Editing a nanobody against a bacterial transcriptional antiterminator

The target is a transcriptional antiterminator from Gammaproteobacteria, possibly a single domain of it: MTSHISCDAHDYFEIVCMRRSLIKVTTYNNQEYKGVPYSIDIIERKERLKIETYKGSESILLIDIIKLEAIGNKVTAHNFCVEW

The starting binder is a nanobody, numbered sequentially like the target rather than by an antibody scheme: QVQLQESGGGLVQAGGSLRLSCAASGHTSSIYAMGWFRQAPGKEREFVGAIRMSSRIRSYADSVKDRFTISRDNAKNTVYLEMNNLKPEDTAVYYCAAITRRVIFPSDASGWDYWGQGTQVTVSS

Predicted complex (target, then binder):
Amino acid sequence: MTSHISCDAHDYFEIVCMRRSLIKVTTYNNQEYKGVPYSIDIIERKERLKIETYKGSESILLIDIIKLEAIGNKVTAHNFCVEW
Amino acid sequence: QVQLQESGGGLVQAGGSLRLSCAASGHTSSIYAMGWFRQAPGKEREFVGAIRMSSRIRSYADSVKDRFTISRDNAKNTVYLEMNNLKPEDTAVYYCAAITRRVIFPSDASGWDYWGQGTQVTVSS
Repeated sequence: MTSHISCDAHDYFEIVCMRRSLIKVTTYNNQEYKGVPYSIDIIERKERLKIETYKGSESILLIDIIKLEAIGNKVTAHNFCVEW
Repeated sequence: QVQLQESGGGLVQAGGSLRLSCAASGHTSSIYAMGWFRQAPGKEREFVGAIRMSSRIRSYADSVKDRFTISRDNAKNTVYLEMNNLKPEDTAVYYCAAITRRVIFPSDASGWDYWGQGTQVTVSS
């Protein structure tokens, strides 16, 4: 498995950050993070999703994420579920 | 020119499982994604799920995301829809579809280029 995600997968993260969507991400070890994403940062050559959760800001490696859900949006087309 | 053939529909009891198949033929190298839509009587055709052929990214409608799984045969242009914990509201004609250009959000049926004939799924209570 490579250390980067596909261009298709990356687009979803950029979009939810731009929209400030409420999301739930699931990592490969079945950890779940729910909150509002605000940026994708590159730290030590690795992309990380920055998300504001009820417990504060979290930073999650994009390569660790296996599922992204955008939820609760009034515009139905902005809600989605993708996994990889 | 791409042709799609669904199989696997039928009658199943609520709580049951069913697996649909869709085989693509023709100019299959041009296919970006394959997916499933469904249409219940008196309702509009709705998105169920899709898989990107190259990246294998899978998308699902909210109503099915914890119960349905889309997969692809590695050696063939066949896509599967595994439906678990079926409910009467899943009763519909299921259509396989294919699109030949990149799309980020596949939920709009108007963007899909090729369609199968449909297969009936009936879930009894």

All structures and binding outcomes here are predictions, and none is a measurement.

What happens when the binder's CDR3 takes two edits, phenylalanine 105 to leucine and proline 106 to serine? The predicted effect is strongly negative. In the starting design, Phe105 rests against the target's Tyr12, Ile15 and Phe80, while Pro106 only grazes Tyr12. The variant has no reliable modelled arrangement, and neither edit can be blamed alone.

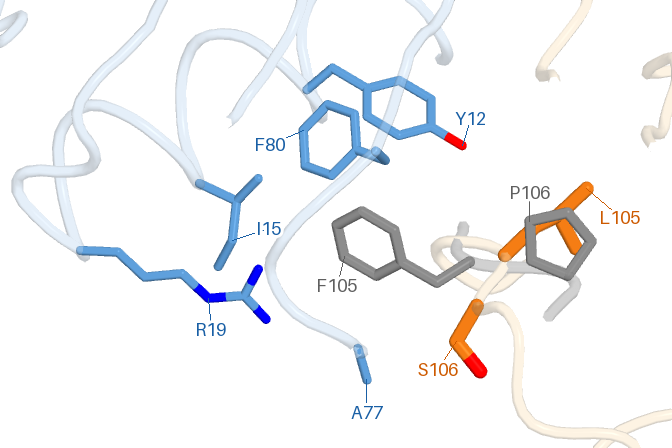
Phenylalanine 105 to leucine and proline 106 to serine near the target's Tyr12, Ile15 and Phe80, with old side chains gray, new ones orange and target residues blue. These views use one predicted model apiece and draw its polar contacts as dashes; only those that persist from model to model count as bonds in the text.

What if phenylalanine 105 to leucine is paired instead with arginine 58 to lysine, in CDR2? The calculation disfavors the pair. Arg58 lies against the target's Glu83, forming a salt bridge and a backbone-to-backbone hydrogen bond. Lysine keeps the charge, but the docking is too uncertain to show whether it keeps the contacts.

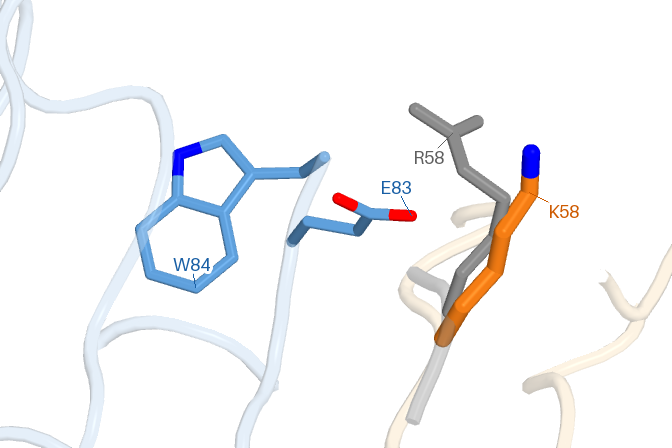
Arginine 58 to lysine, with the target's Glu83 and Trp84.

How do isoleucine 57 to valine and serine 59 to histidine fare together in CDR2? They are predicted to stabilize the complex greatly, and this variant becomes the parent sequence for further edits. Val57 keeps isoleucine's contacts with the target's Asp8, Ala9 and Trp84. Where serine hardly reached the target, His59 hydrogen-bonds to Tyr12 and fits against Tyr12, Phe80 and Val82. Its polar ring plausibly suits this partly greasy patch, though the round cannot divide the credit.

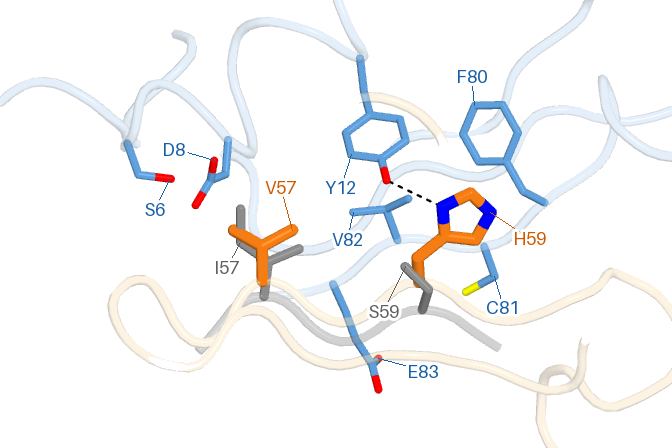
Isoleucine 57 to valine and serine 59 to histidine, with the target's Asp8, Tyr12, Phe80 and Val82.

What does arginine 58 to valine do on its own? It is heavily disfavored by the calculation, and no dependable binding arrangement emerges. A short, uncharged side chain cannot form the salt bridge to the target's Glu83, which may explain the loss.

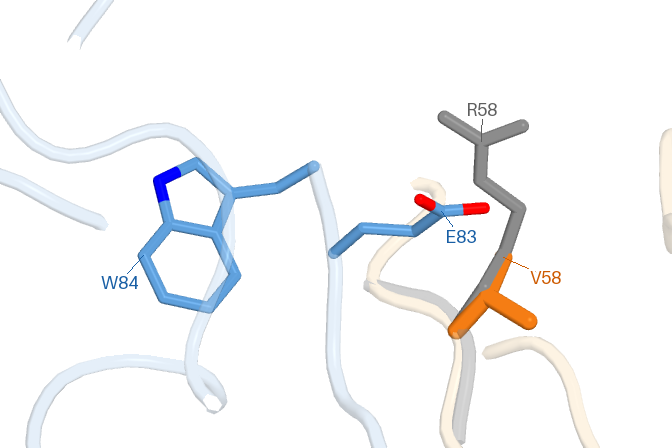
Arginine 58 to valine, superposed on the earlier design's pose, with the target's Glu83 and Trp84.

Next, what about histidine 59 to serine with isoleucine 104 to leucine, in CDR3? The predicted effect is large and negative. Leu104 keeps contact with the target's Asp11 and Ile15 and adds Tyr12, including a hydrogen bond from its backbone. Ser59, however, gives up histidine's hydrogen bond and close fit, the likelier cause, though it is not isolated here.

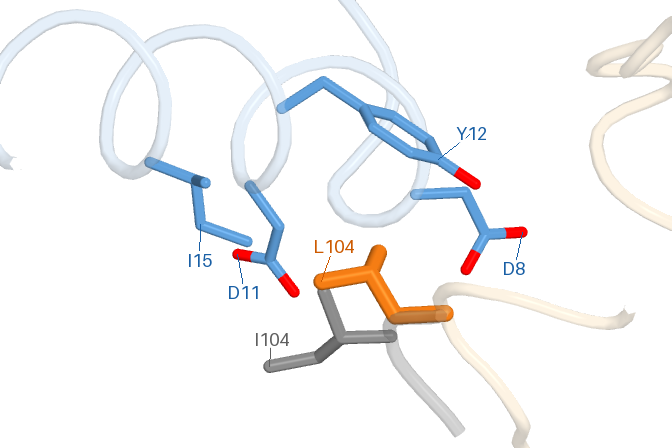
Isoleucine 104 to leucine, with the target's Asp11, Tyr12 and Ile15.

How does the binder respond to arginine 52 to serine, in CDR2, alongside phenylalanine 105 to leucine? The pair is predicted to destabilize the complex severely. Arg52 lay against the target's Asp8 and Tyr12 and hydrogen-bonded to Tyr12, whereas serine offers only a hydrogen bond to Asp8. Leu105 just brushes Tyr12, so both edits uncover that ring.

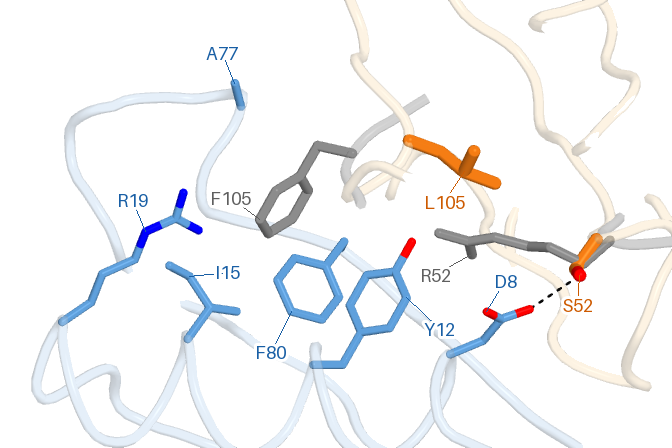
Arginine 52 to serine and phenylalanine 105 to leucine, with the target's Asp8, Tyr12, Ile15 and Phe80.

What comes of histidine 59 to leucine? The calculation strongly disfavors it. Leucine still touches the target's Tyr12 and Phe80, but loses Val82 and cannot hydrogen-bond to Tyr12. Hydrophobic bulk alone seems insufficient here.

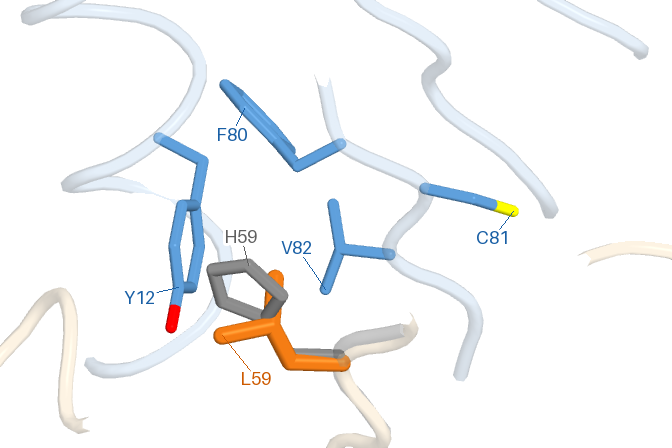
Histidine 59 to leucine, with the target's Tyr12, Phe80 and Val82.

And arginine 52 to tyrosine? The predicted effect is positive, and the edit joins the parent sequence. Tyr52 makes the same contacts as arginine with the target's Asp8 and Tyr12, hydrogen bond included, while the binder's Arg102 loses its salt bridge to Asp8. The contacts do not explain the gain, although a ring with less freedom to move may cost less to hold in place.

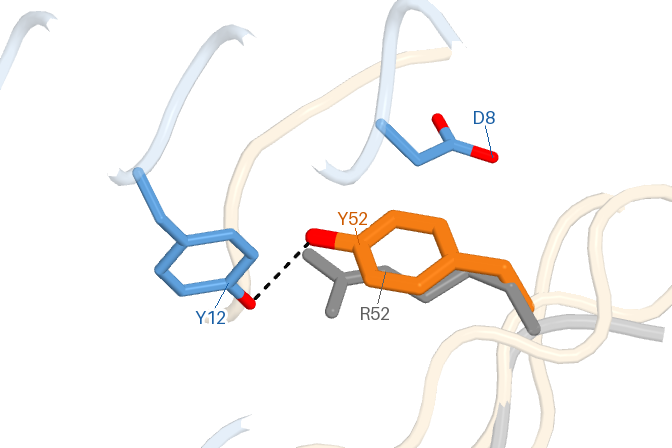
Arginine 52 to tyrosine, with the target's Asp8 and Tyr12.

What follows from isoleucine 104 to proline and glycine 111 to leucine, both in CDR3? The calculation favors the pair, and both edits are carried forward. Isoleucine touched the target's Asp11, Tyr12 and Ile15, but proline touches only Asp11, and neither residue at 111 has a lasting target contact. Any benefit may lie in loop shape, since adding proline and removing glycine both restrict a backbone.

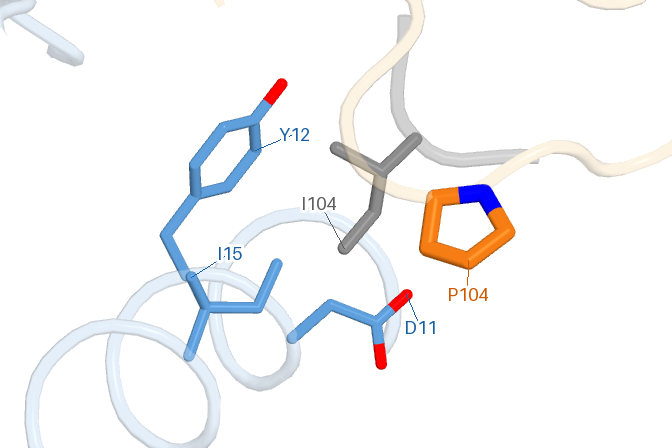
Isoleucine 104 to proline, with the target's Asp11, Tyr12 and Ile15.

How does histidine 59 to tyrosine compare with this parent sequence? It is predicted to destabilize the complex. Tyrosine still lies against the target's Tyr12, Phe80 and Val82, but the hydrogen bond to Tyr12 is gone. Serine and leucine lack it too, suggesting that histidine's value lies in combining the bond with a close fit.

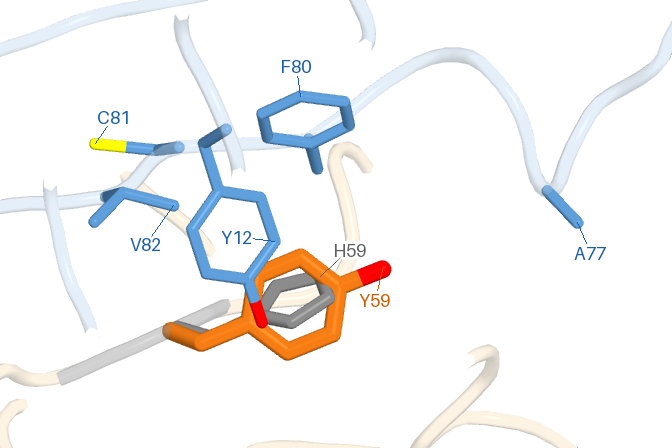
Histidine 59 to tyrosine, with the target's Tyr12, Phe80 and Val82.

What is the result of arginine 58 to glycine? The predicted effect is sharply negative, and the binder's placement becomes uncertain. Glycine could in principle keep the backbone hydrogen bond to the target's Glu83, so this loss, like valine's, points to a role for the arginine side chain.

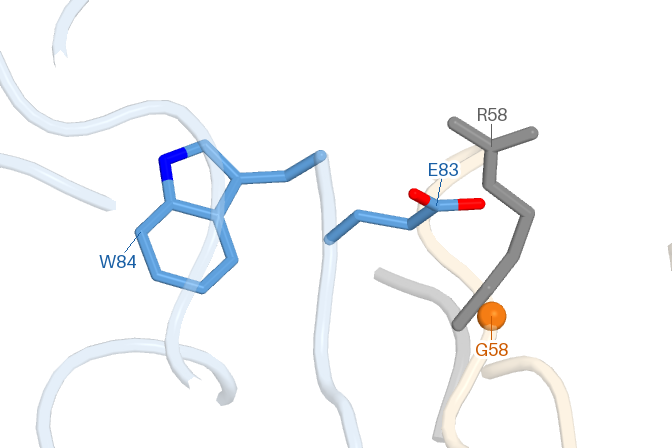
Arginine 58 to glycine, superposed on the earlier design's pose, with the target's Glu83 and Trp84.

What about tyrosine 32 to glycine in CDR1, together with arginine 102 to glycine in CDR3? The calculation disfavors them by a wide margin. Tyr32 hydrogen-bonded to the target's Asp8, and Arg102 formed a salt bridge with Asp11. Neither glycine holds a contact, so these helix acids each lose a partner, though the separate costs are unknown.

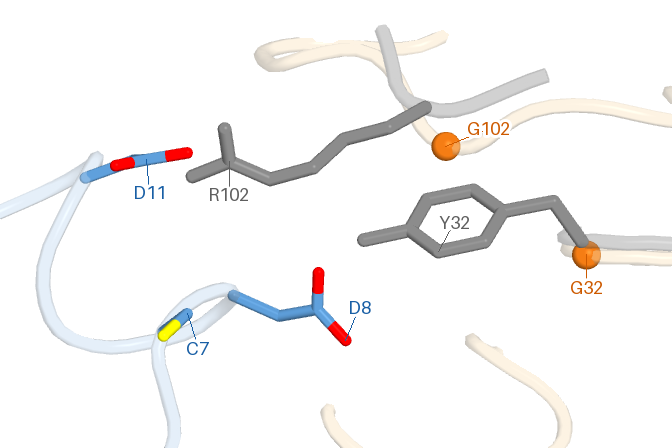
Tyrosine 32 to glycine and arginine 102 to glycine, with the target's Asp8 and Asp11.

What does serine 55 to arginine do in CDR2? It is predicted to destabilize the complex greatly. Serine sat against the target's Asp8 and hydrogen-bonded to it. Arginine, despite its complementary charge, lies against Ser6 instead, and the binder's Val57 loses Asp8 and Ala9. The site appears too tight for a long side chain.

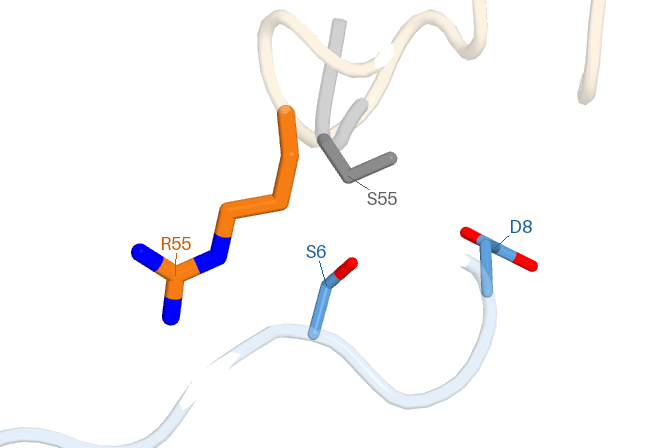
Serine 55 to arginine, with the target's Ser6 and Asp8.

How much does valine 57 to isoleucine, a return to the starting residue, matter? The predicted effect is strongly negative. Both residues touch the target's Asp8, Ala9 and Trp84, so their own contacts give no explanation. Nearby, the binder's Ser55 and Arg58 lose packing against Asp8 and Glu83 respectively, hinting that the extra carbon nudges CDR2 out of place.

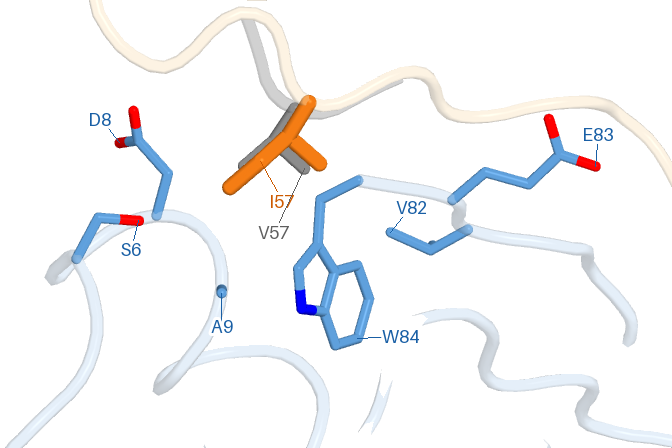
Valine 57 to isoleucine, with the target's Asp8, Ala9 and Trp84.

What if tyrosine 52 to valine comes with serine 55 to phenylalanine? The pair is heavily disfavored by the calculation, with no trustworthy docked structure. Neither new side chain can supply the old hydrogen bonds, from Tyr52 to the target's Tyr12 and from Ser55 to its Asp8, so either edit could be responsible.

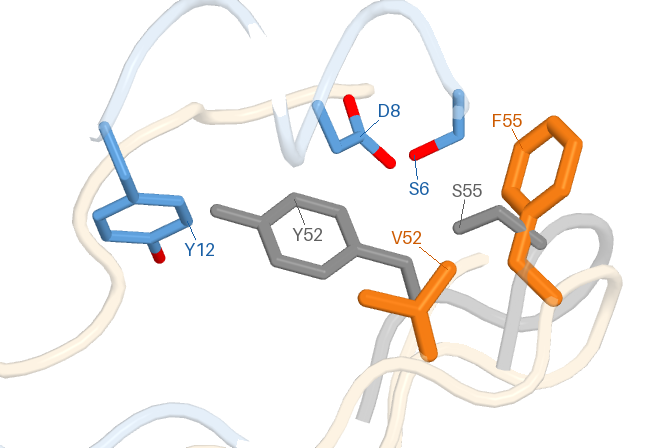
Tyrosine 52 to valine and serine 55 to phenylalanine, with the target's Ser6, Asp8 and Tyr12.

Where does phenylalanine 105 to glycine lead? The predicted effect is roughly neutral, and the parent sequence stays. Phe105 covers the target's Tyr12, Ile15, Arg19, Ala77 and Phe80, while glycine only skims Tyr12 and Ile15. The contacts do not explain this tolerance. It also cautions against blaming the earlier losses on Leu105, which always came with another edit.

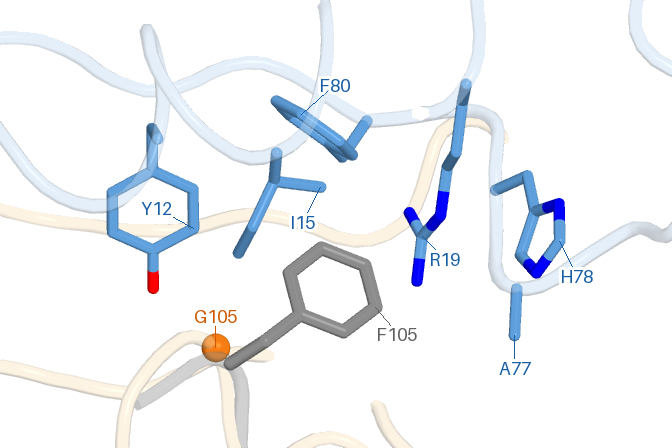
Phenylalanine 105 to glycine, with the target's Tyr12, Ile15, Arg19, Ala77 and Phe80.

How do serine 55 to alanine and arginine 58 to asparagine fare? They are predicted to destabilize the complex substantially. Ala55 loses the hydrogen bond to the target's Asp8. Asn58 keeps the backbone bond to Glu83 but loses the packing and salt bridge. Smallness at 55 and backbone pairing at 58 appear insufficient together.

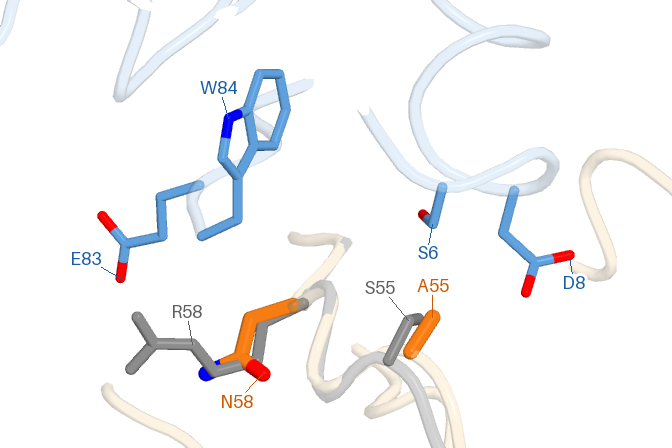
Serine 55 to alanine and arginine 58 to asparagine, with the target's Asp8 and Glu83.

What happens with tyrosine 52 to arginine, now that CDR3 has changed? The calculation disfavors it, in agreement with the earlier round. Arginine reproduces tyrosine's contacts with the target's Asp8 and Tyr12. The binder's Phe105 loses Ile15 and Arg19, but given glycine's result there, that is a weak explanation.

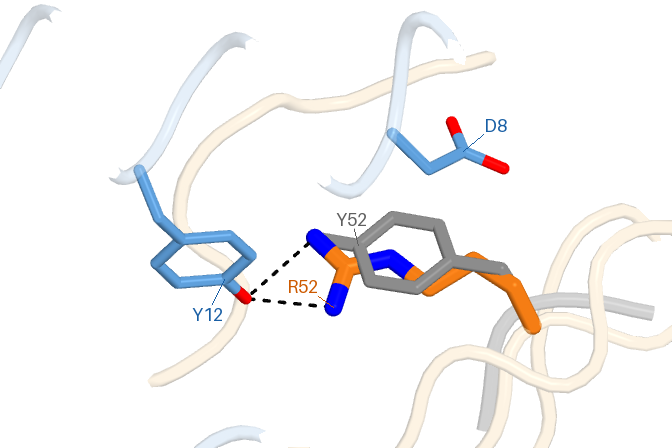
Tyrosine 52 to arginine, with the target's Asp8 and Tyr12.

And serine 55 to arginine combined with arginine 58 to histidine? The predicted effect is large and negative, and the modelled placement is unreliable. Arg55 was already costly alone, and histidine, short and mostly neutral, is unlikely to replace the salt bridge to the target's Glu83.

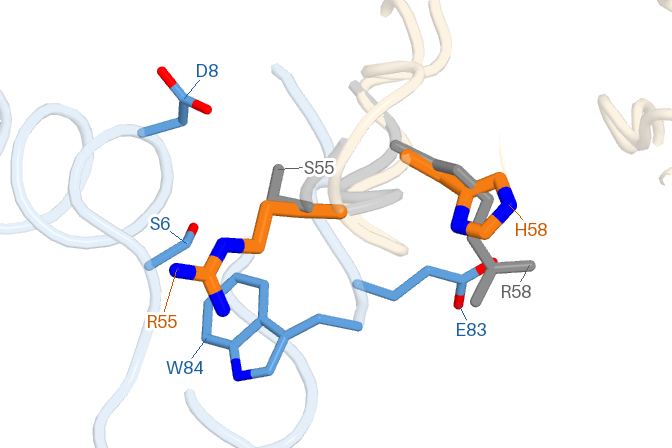
Serine 55 to arginine and arginine 58 to histidine, with the target's Asp8 and Glu83.

The best design carries Tyr52, Val57, His59, Pro104 and Leu111. The calculation strongly favors it over the start and models its interface with confidence.

Its sequence is: QVQLQESGGGLVQAGGSLRLSCAASGHTSSIYAMGWFRQAPGKEREFVGAIYMSSRVRHYADSVKDRFTISRDNAKNTVYLEMNNLKPEDTAVYYCAAITRRVPFPSDASLWDYWGQGTQVTVSS

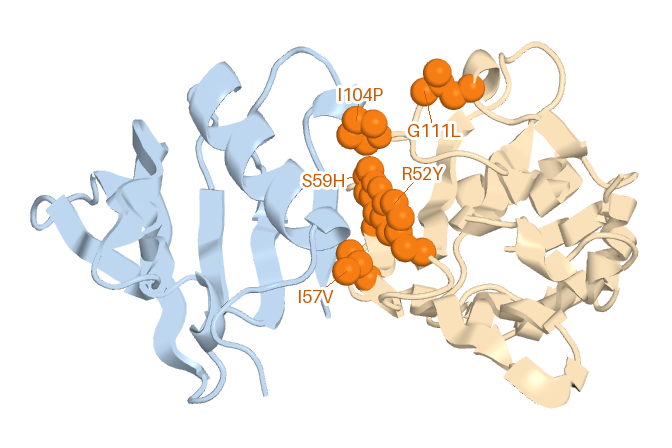
The whole final complex, with the target pale blue, the binder pale orange and side chains that differ from the start as orange spheres.

What does this target want from a binder? The predictions favor a closely fitted CDR2 spanning the target's Asp8 and Tyr12 helix and its strand around Glu83. On the binder, that means tyrosine at 52 and histidine at 59, both packing against and hydrogen-bonding to Tyr12, a small hydrogen-bonding serine at 55 for Asp8, a compact valine at 57, and arginine at 58 for Glu83.

Around this core, they favor keeping the binder's Tyr32 and Arg102 as partners for the target's Asp8 and Asp11, and including Pro104 and Leu111, though each pair was only tested together. The framework's Tyr60, Lys65 and Asp66 bond to the target's Cys81, Glu69 and Lys67 respectively, but were never edited. The binder's Phe105 appears dispensable despite its broad contact. The predictions argue against extra bulk at 55 or 57, losing the hydrogen bond at 59, and removing the long, charged side chain at 58.